Mutating a minibinder against lumazine synthase

The target was 6,7-dimethyl-8-ribityllumazine synthase from a Gemmatimonadota bacterium.

Target sequence: MVTGQLERSARERLLEAGLGTESITALYVPGAWDLPQAAMTIADTDRYDVIIAIGCVIRGETAHFDYVAGHASDGLGRVALKVGIPIVFGVLTTDDADQAIARADPNGANKGAEFAEAALEMITLYESHGDDQES

Starting binder sequence: MTRRERRRRNREERAAAGEGGGAYRVIILFMPLTVFVGDEIHYLYFDPENDLFDEEFVRAVREIIEDWRRRNQ

Predicted complex (target, then binder):
Amino acid sequence: MVTGQLERSARERLLEAGLGTESITALYVPGAWDLPQAAMTIADTDRYDVIIAIGCVIRGETAHFDYVAGHASDGLGRVALKVGIPIVFGVLTTDDADQAIARADPNGANKGAEFAEAALEMITLYESHGDDQES
Amino acid sequence: MTRRERRRRNREERAAAGEGGGAYRVIILFMPLTVFVGDEIHYLYFDPENDLFDEEFVRAVREIIEDWRRRNQ
């Protein structure tokens, strides 16, 4: 399934970069509404250097309701501005299952690896130039 | 001590313990796969140890959409 392939690809890319298996934690959230608050709570623990949010949203029939995907995107963006670690937004939005499979395909777009690469770049940026807020 | 200073110290301690390039800690947050159909929202949950094959996934999504169509004829 797409989200599992995204995670596998991201994990493999992180391992290639030299992270150990114990350096990579995965946690399931109940739904897209929960991503922003989960990310904030997790960032506040100070245990992690980056959050990668992974998901997939498919528009089945033509619906004008992509409000949930928009909420997750806007919410994670707001959290990222408030916390002292990067958050990578790895939630695919596609029109159907075949598009989602193509985006996750490790022999094609391999988006999971792309998300991991973004995470690694942002860690380096924050380590070199970032300052934490003291409050 | 700031959060950044604490995280940096934690990384330095892990590196000193021999963790090398694995000093950074990454967390991946999964949301369930989400299908919009009409004004309904459907979640497909997966077990990372027991993921669906692509064909099974396509069928699961199709069944959600077809069930909605039957109920909304």
């Amino acid at each position: 399934m797409v989200t599992g392939q995204l995670e596998r690809s991201a994990r493999e890319r992180l391992l290639e970069a030299g992270l150990g298996t114990e350096s990579i934690t995965a946690l399931y959230v109940p739904g897209a509404w929960d991503l922003p608050q989960a990310a904030m709570t997790i960032a506040d623990t100070d245990r992690y250097d980056v959050i990668i949010a992974i998901g997939c949203v498919i528009r089945g029939e033509t619906a004008h309701f992509d409000y949930v995907a928009g909420h997750a995107s806007d919410g994670l963006g707001r959290v990222a501005l408030k916390v002292g670690i990067p958050i990578v937004f790895g939630v695919l939005t596609t029109d159907d299952a075949d598009q989602a499979i193509a985006r996750a395909d490790p022999n094609g777009a391999n988006k999971g690896a792309e998300f991991a690469e973004a995470a690694l770049e942002m860690i380096t940026l924050y380590e070199s130039h970032g300052d934490d807020q003291e409050s | 001590m700031t959060r950044r200073e604490r995280r940096r110290r934690n990384r330095e301690e892990r590196a000193a313990a021999g963790e090398g390039g694995g000093a950074y800690r990454v967390i991946i947050l999964f949301m369930p796969l989400t299908v919009f159909v009409g004004d309904e929202i459907h979640y497909l949950y997966f077990d990372p140890e027991n993921d669906l094959f692509d064909e099974e996934f396509v069928r699961a999504v199709r069944e959600i959409i077809e069930d909605w169509r039957r109920r909304n004829q």

All structures and binding effects described here were predicted by computer, and none was measured in a laboratory.

Per the model, R7T+G22W probably did not alter affinity relative to the starting design, the first incumbent. Threonine gave up the arginine's salt bridge from the binder's first helix to target D46, while the loop tryptophan settled against target A17, L19 and L120. Loss and gain may have cancelled, and neither mutation was kept.

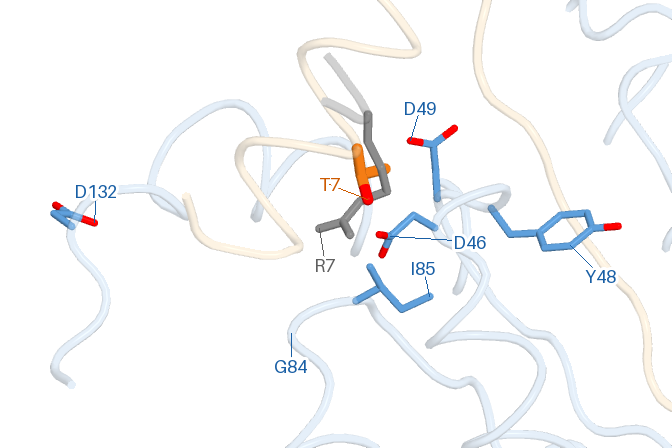
R7T is shown near target D46, D49 and I85, with the old side chain gray, the new one orange and target residues blue. In every panel, a dashed line is a polar contact in that particular model; a bond that most other predictions lack is treated as absent in the text.

I'd call I27A+F46Y neutral for predicted binding. On the binder's first strand, alanine lost side-chain contact with target T25, L27, I42 and I51 but preserved the backbone hydrogen bonds to target V50 and I52, which may explain the tolerance. The loop tyrosine stayed against target G4 but left Y28.

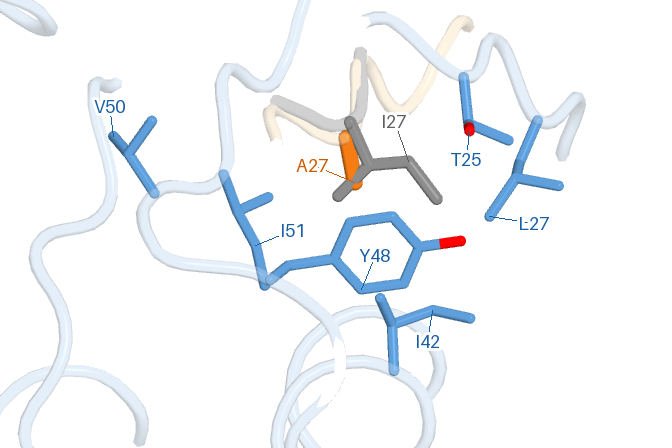
I27A is shown among target T25, L27, I42, Y48 and I51.

Put simply, F30W+F46Y was predicted to stick about as well as the incumbent. Tryptophan on the first strand traded target E7 and A26 for T3 and G4 while still covering L27, Y28 and I54. Tyrosine lay against target M1 and G4. Both sites seemed to accept another large aromatic ring.

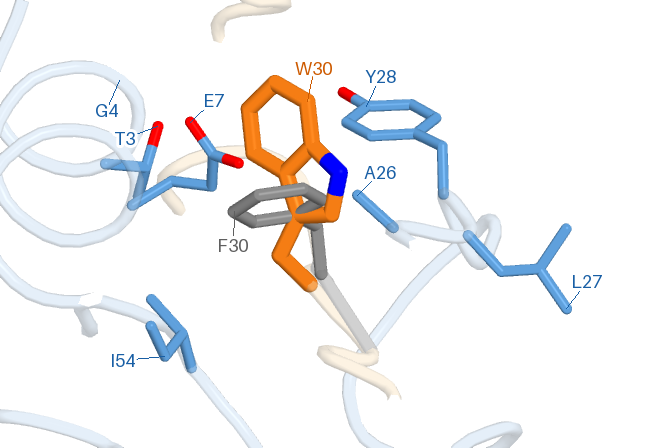
F30W is shown with target T3, G4, L27, Y28 and I54.

Following F53T, the binder was expected to bind more tightly, and this mutant became the incumbent. Neither side chain at this loop position touched the target consistently. A salt bridge appeared elsewhere, between binder R8 and target D131, but the contacts offered no direct explanation.

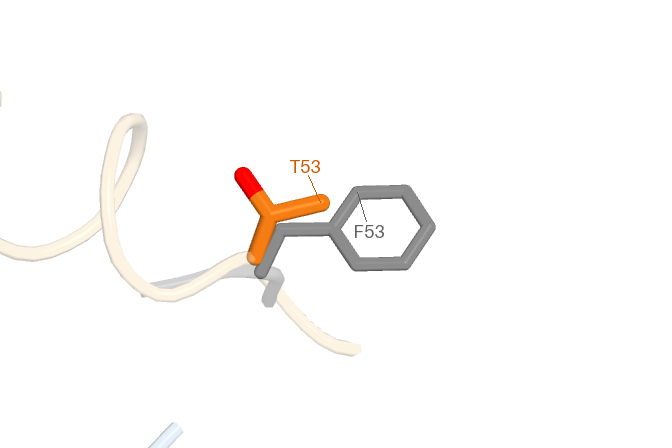
F53T is shown with no target residue near enough to draw.

In terms of modelled binding, L33W+F57L was an improvement, and both mutations were carried forward. On the second strand, binder L33 had touched target C56 and I58. Tryptophan left I58 but reached target V2, L6, A100 and A104 and hydrogen-bonded to the backbone of T3. In the second helix, binder L57 retained target V2, A97 and I101 but lost M1 and I58. The indole plausibly filled a hydrophobic pocket better, although neither mutation was tested alone.

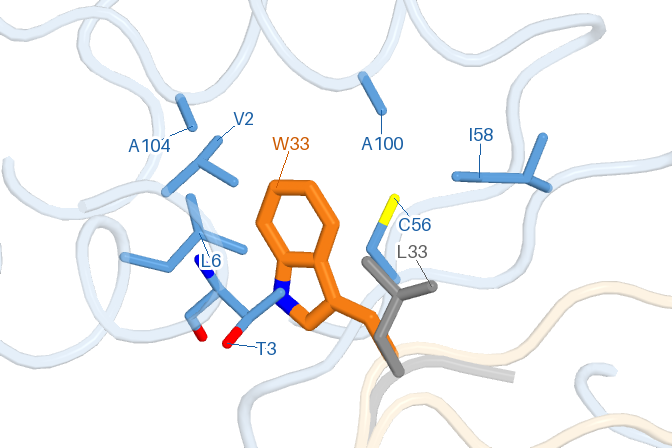
L33W is shown among target V2, T3, L6, C56, A100 and A104.

Binding was computed for P32A+F46N, which hurt it greatly. Alanine replaced proline's packing against target Y28, P30 and G31 with backbone hydrogen bonds to V29 and P30. Asparagine kept a backbone hydrogen bond to target Y28 but lost the ring's contacts with T3, G4 and Y28. Lost nonpolar contact at either position could have been responsible.

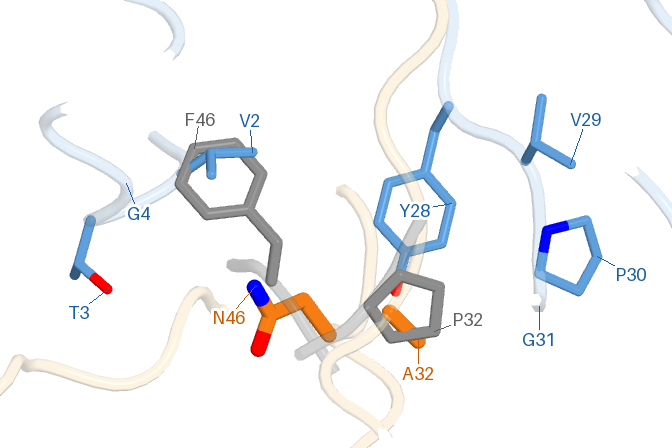
P32A+F46N is shown near target T3, G4, Y28, P30 and G31.

Per the model, F46Y alone probably left affinity unchanged. Tyrosine reproduced phenylalanine's contacts with target T3, G4 and Y28, suggesting that the ring did the work and the hydroxyl added little.

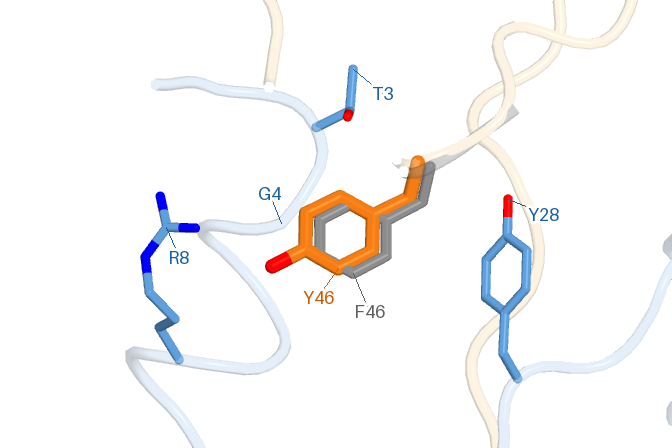
F46Y is shown beside target T3, G4, R8 and Y28.

I'd call F30L a loser for predicted binding. Leucine maintained the strand's backbone pairing and still met target E7, Y28 and I54, but its side chain no longer reached A26 or L27. Since tryptophan had been tolerated, this site appeared to prefer a broad aromatic surface.

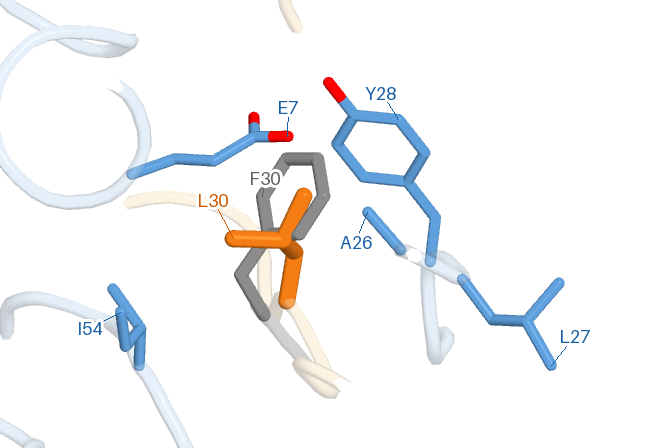
F30L is shown with target E7, A26, L27, Y28 and I54.

Put simply, G21R left the modelled binder sticking much as before, and it was not retained. Arginine formed a salt bridge with target E127 and a hydrogen bond with T124, but glycine's backbone bond to target G18 disappeared. The new polar contacts may only have repaid that loss and the cost of shedding water.

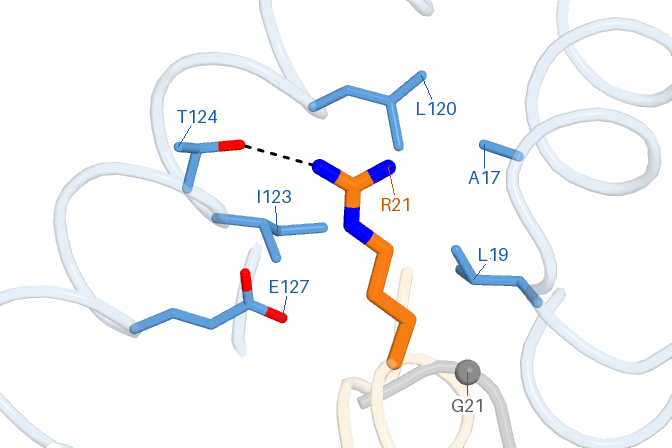
G21R is shown near target L19, T124 and E127, with the old binder overlaid on the new pose.

Following L29M, the binder was expected to bind less tightly. Methionine on the first strand lost target L27 and reached V29, L35 and A53, while binder M31 lost target L35 and V91. The longer, more flexible chain may have crowded its neighbour, so a wider reach need not mean a better fit.

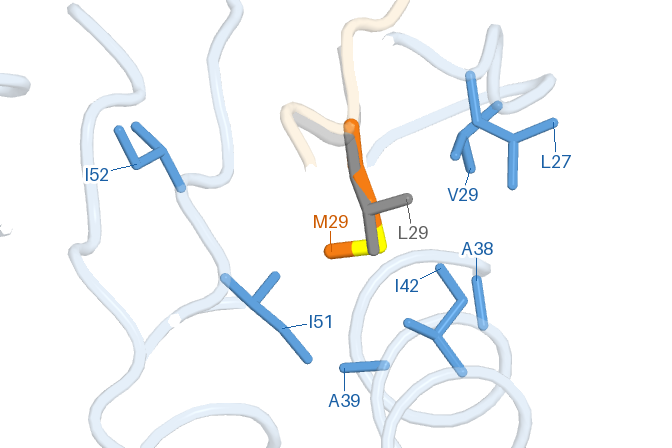
L29M is shown among target L27, V29, A38, I42 and I51.

In terms of predicted binding, G21R+A23G was a step forward and became the incumbent. Arginine again engaged target T124 and E127, and now also lay along G18 and L19. Binder position 23 only grazed target D49 before and after. Because G21R alone had been neutral, glycine seemed to make the difference, perhaps by letting the loop settle.

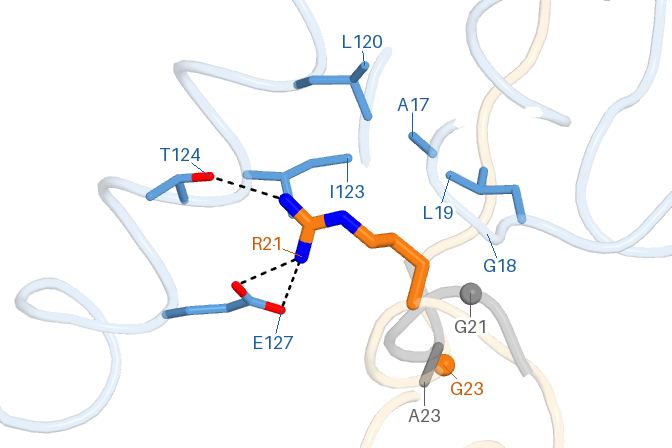
G21R+A23G is shown near target G18, L19, T124 and E127, with the old binder overlaid on the new pose.

Binding was computed for G38T+T53M, which weakened it severely. Threonine abolished the loop glycine's backbone hydrogen bond to target E61, while binder position 53 remained largely out of contact. Binder W33 also lost target T3 and L6. The loop may have needed a conformation peculiar to glycine, but the two mutations were not separated.

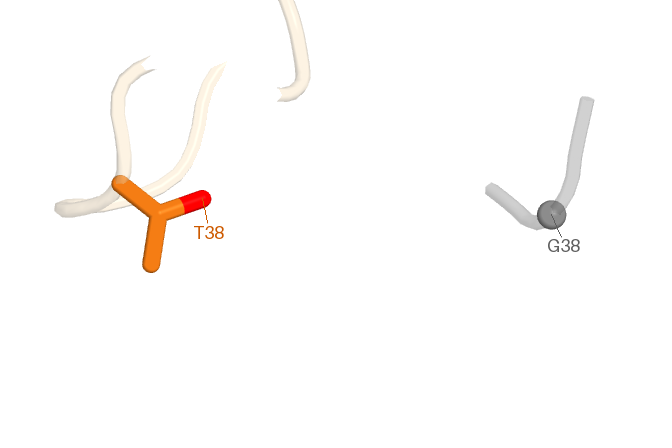
G38T is shown with the old binder overlaid on the new pose and no target residue near enough to draw.

Per the model, R6K+Y45I probably made no difference to affinity. Lysine dropped the arginine's salt bridge to target D46, and isoleucine, like tyrosine before it, merely brushed target Y28. Both positions looked peripheral.

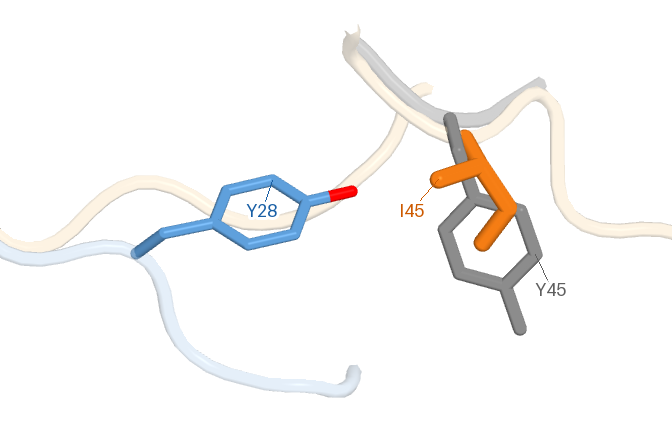
Y45I is shown beside target Y28.

I'd call I27A+F36I neutral in the prediction. Alanine again shed packing while preserving backbone pairing. On the second strand, isoleucine lost target F65 but retained V57, V68 and the backbone bonds to I58 and G60, so a smaller hydrophobic residue apparently sufficed.

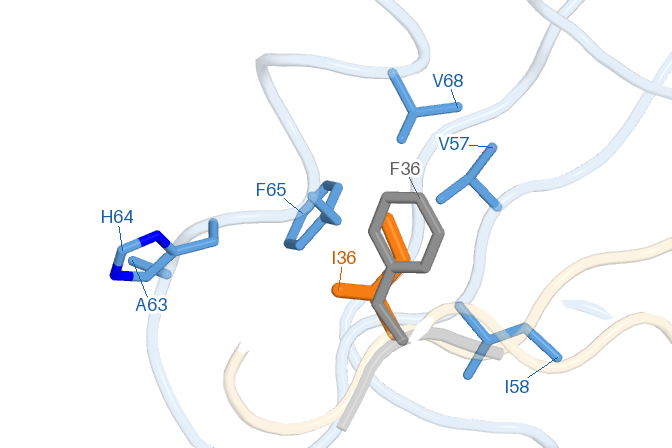
F36I is shown among target V57, I58, F65 and V68.

Put simply, L29M on this newer incumbent was again predicted to stick less tightly. Methionine made the same exchange of target L27 for V29, L35 and A53. This time binder M31 kept its contacts, while binder W33 lost target L6 and A104. Binder I28 lost target A26 on both occasions, suggesting a broader disturbance of packing.

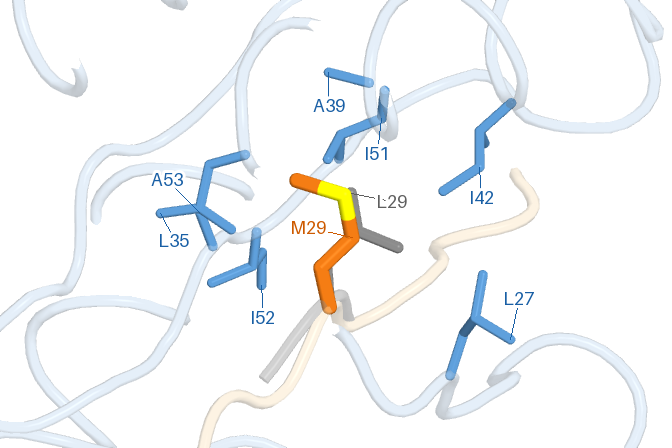
L29M is shown among target L27, L35, A39, I42 and A53.

Following L29M+F30H, the binder was expected to hold the target less tightly. Histidine hydrogen-bonded to target E7 but lost A26, and neither new side chain rested against target L27. Since L29M alone had been unfavorable, histidine's own effect remained uncertain.

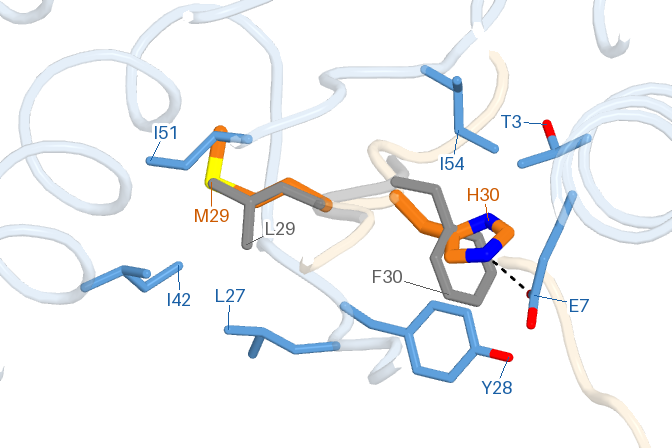
L29M+F30H is shown with target E7, L27, Y28, I42 and I54.

In terms of modelled binding, Y24R+F46N was a large step backward. Binder R24 left target D49 and gained a salt bridge to target E127, while binder R21 lost its own, as though the arginines competed. Asparagine again lost the ring's packing against target G4 and Y28. Both mutants containing F46N fared badly, which implicated it without isolating it.

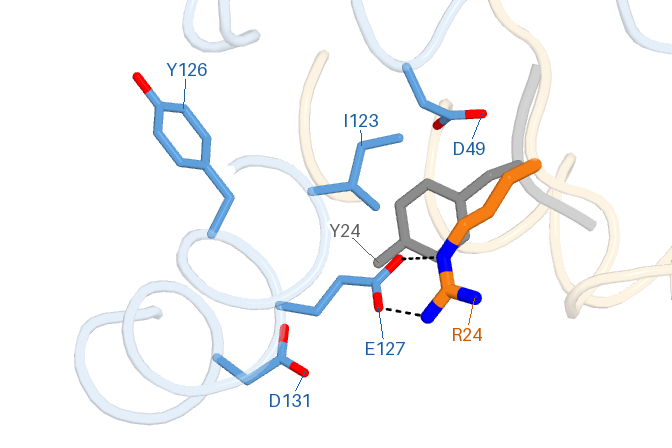
Y24R is shown near target D49, I123 and E127.

Binding was computed for R7K+F30L, which hurt it greatly. Lysine failed to keep the salt bridge to target D46, and leucine again fell short of target A26 and L27. The drop exceeded that for F30L alone, hinting at a cost from R7K, although the incumbent had changed in between.

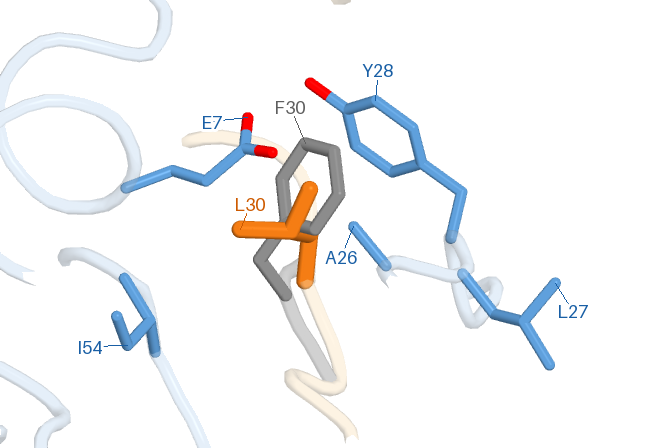
F30L is shown beside target E7, A26, L27, Y28 and I54.

Per the model, R6M+R8V probably did not alter affinity. Methionine removed a salt bridge to target D46, and binder position 8 stayed at the fringe of target D131. As with R6K, that bridge seemed dispensable, perhaps because binder R3 and R7 also paired with the same aspartate.

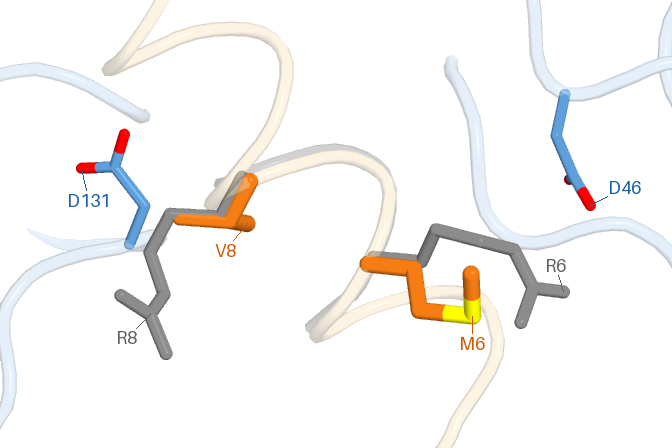
R6M+R8V is shown near target D46 and D131.

The best design overall carried G21R+A23G+L33W+F53T+F57L. It was predicted to bind far better than the start, with a confidently modelled interface.

Final binder sequence: MTRRERRRRNREERAAAGEGRGGYRVIILFMPWTVFVGDEIHYLYFDPENDLTDEELVRAVREIIEDWRRRNQ

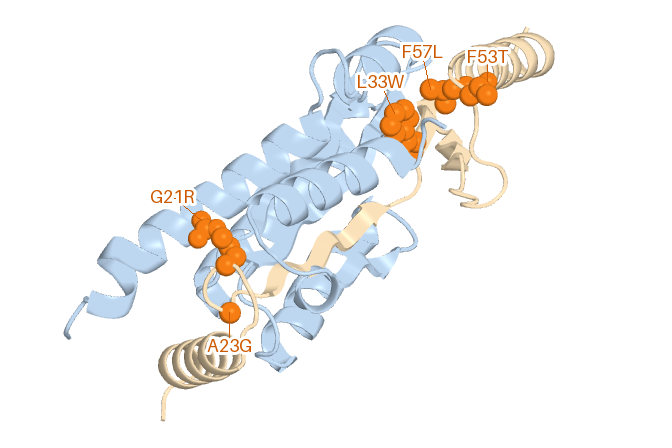
The whole final complex is shown with the target pale blue, the binder pale orange and side chains that differ from the start as orange spheres.

The predictions favored a binder whose strands, at positions 25 to 31 and 33 to 37, paired with the target's backbone and presented hydrophobic side chains. They preferred leucine at binder position 29, a large aromatic at 30, and tryptophan at 33 together with leucine at 57. In the binder's loops they favored phenylalanine or tyrosine at 46, threonine over phenylalanine at 53, and arginine at 21, facing target E127, when accompanied by glycine at 23. Binder positions 6, 8, 27, 36 and 45 tolerated the substitutions tried.

The clearest mutations to avoid were L29M and F30L, each predicted to weaken binding alone. Evidence from paired mutations also argued against F46N and, less firmly, for keeping binder R7, Y24, P32 and G38.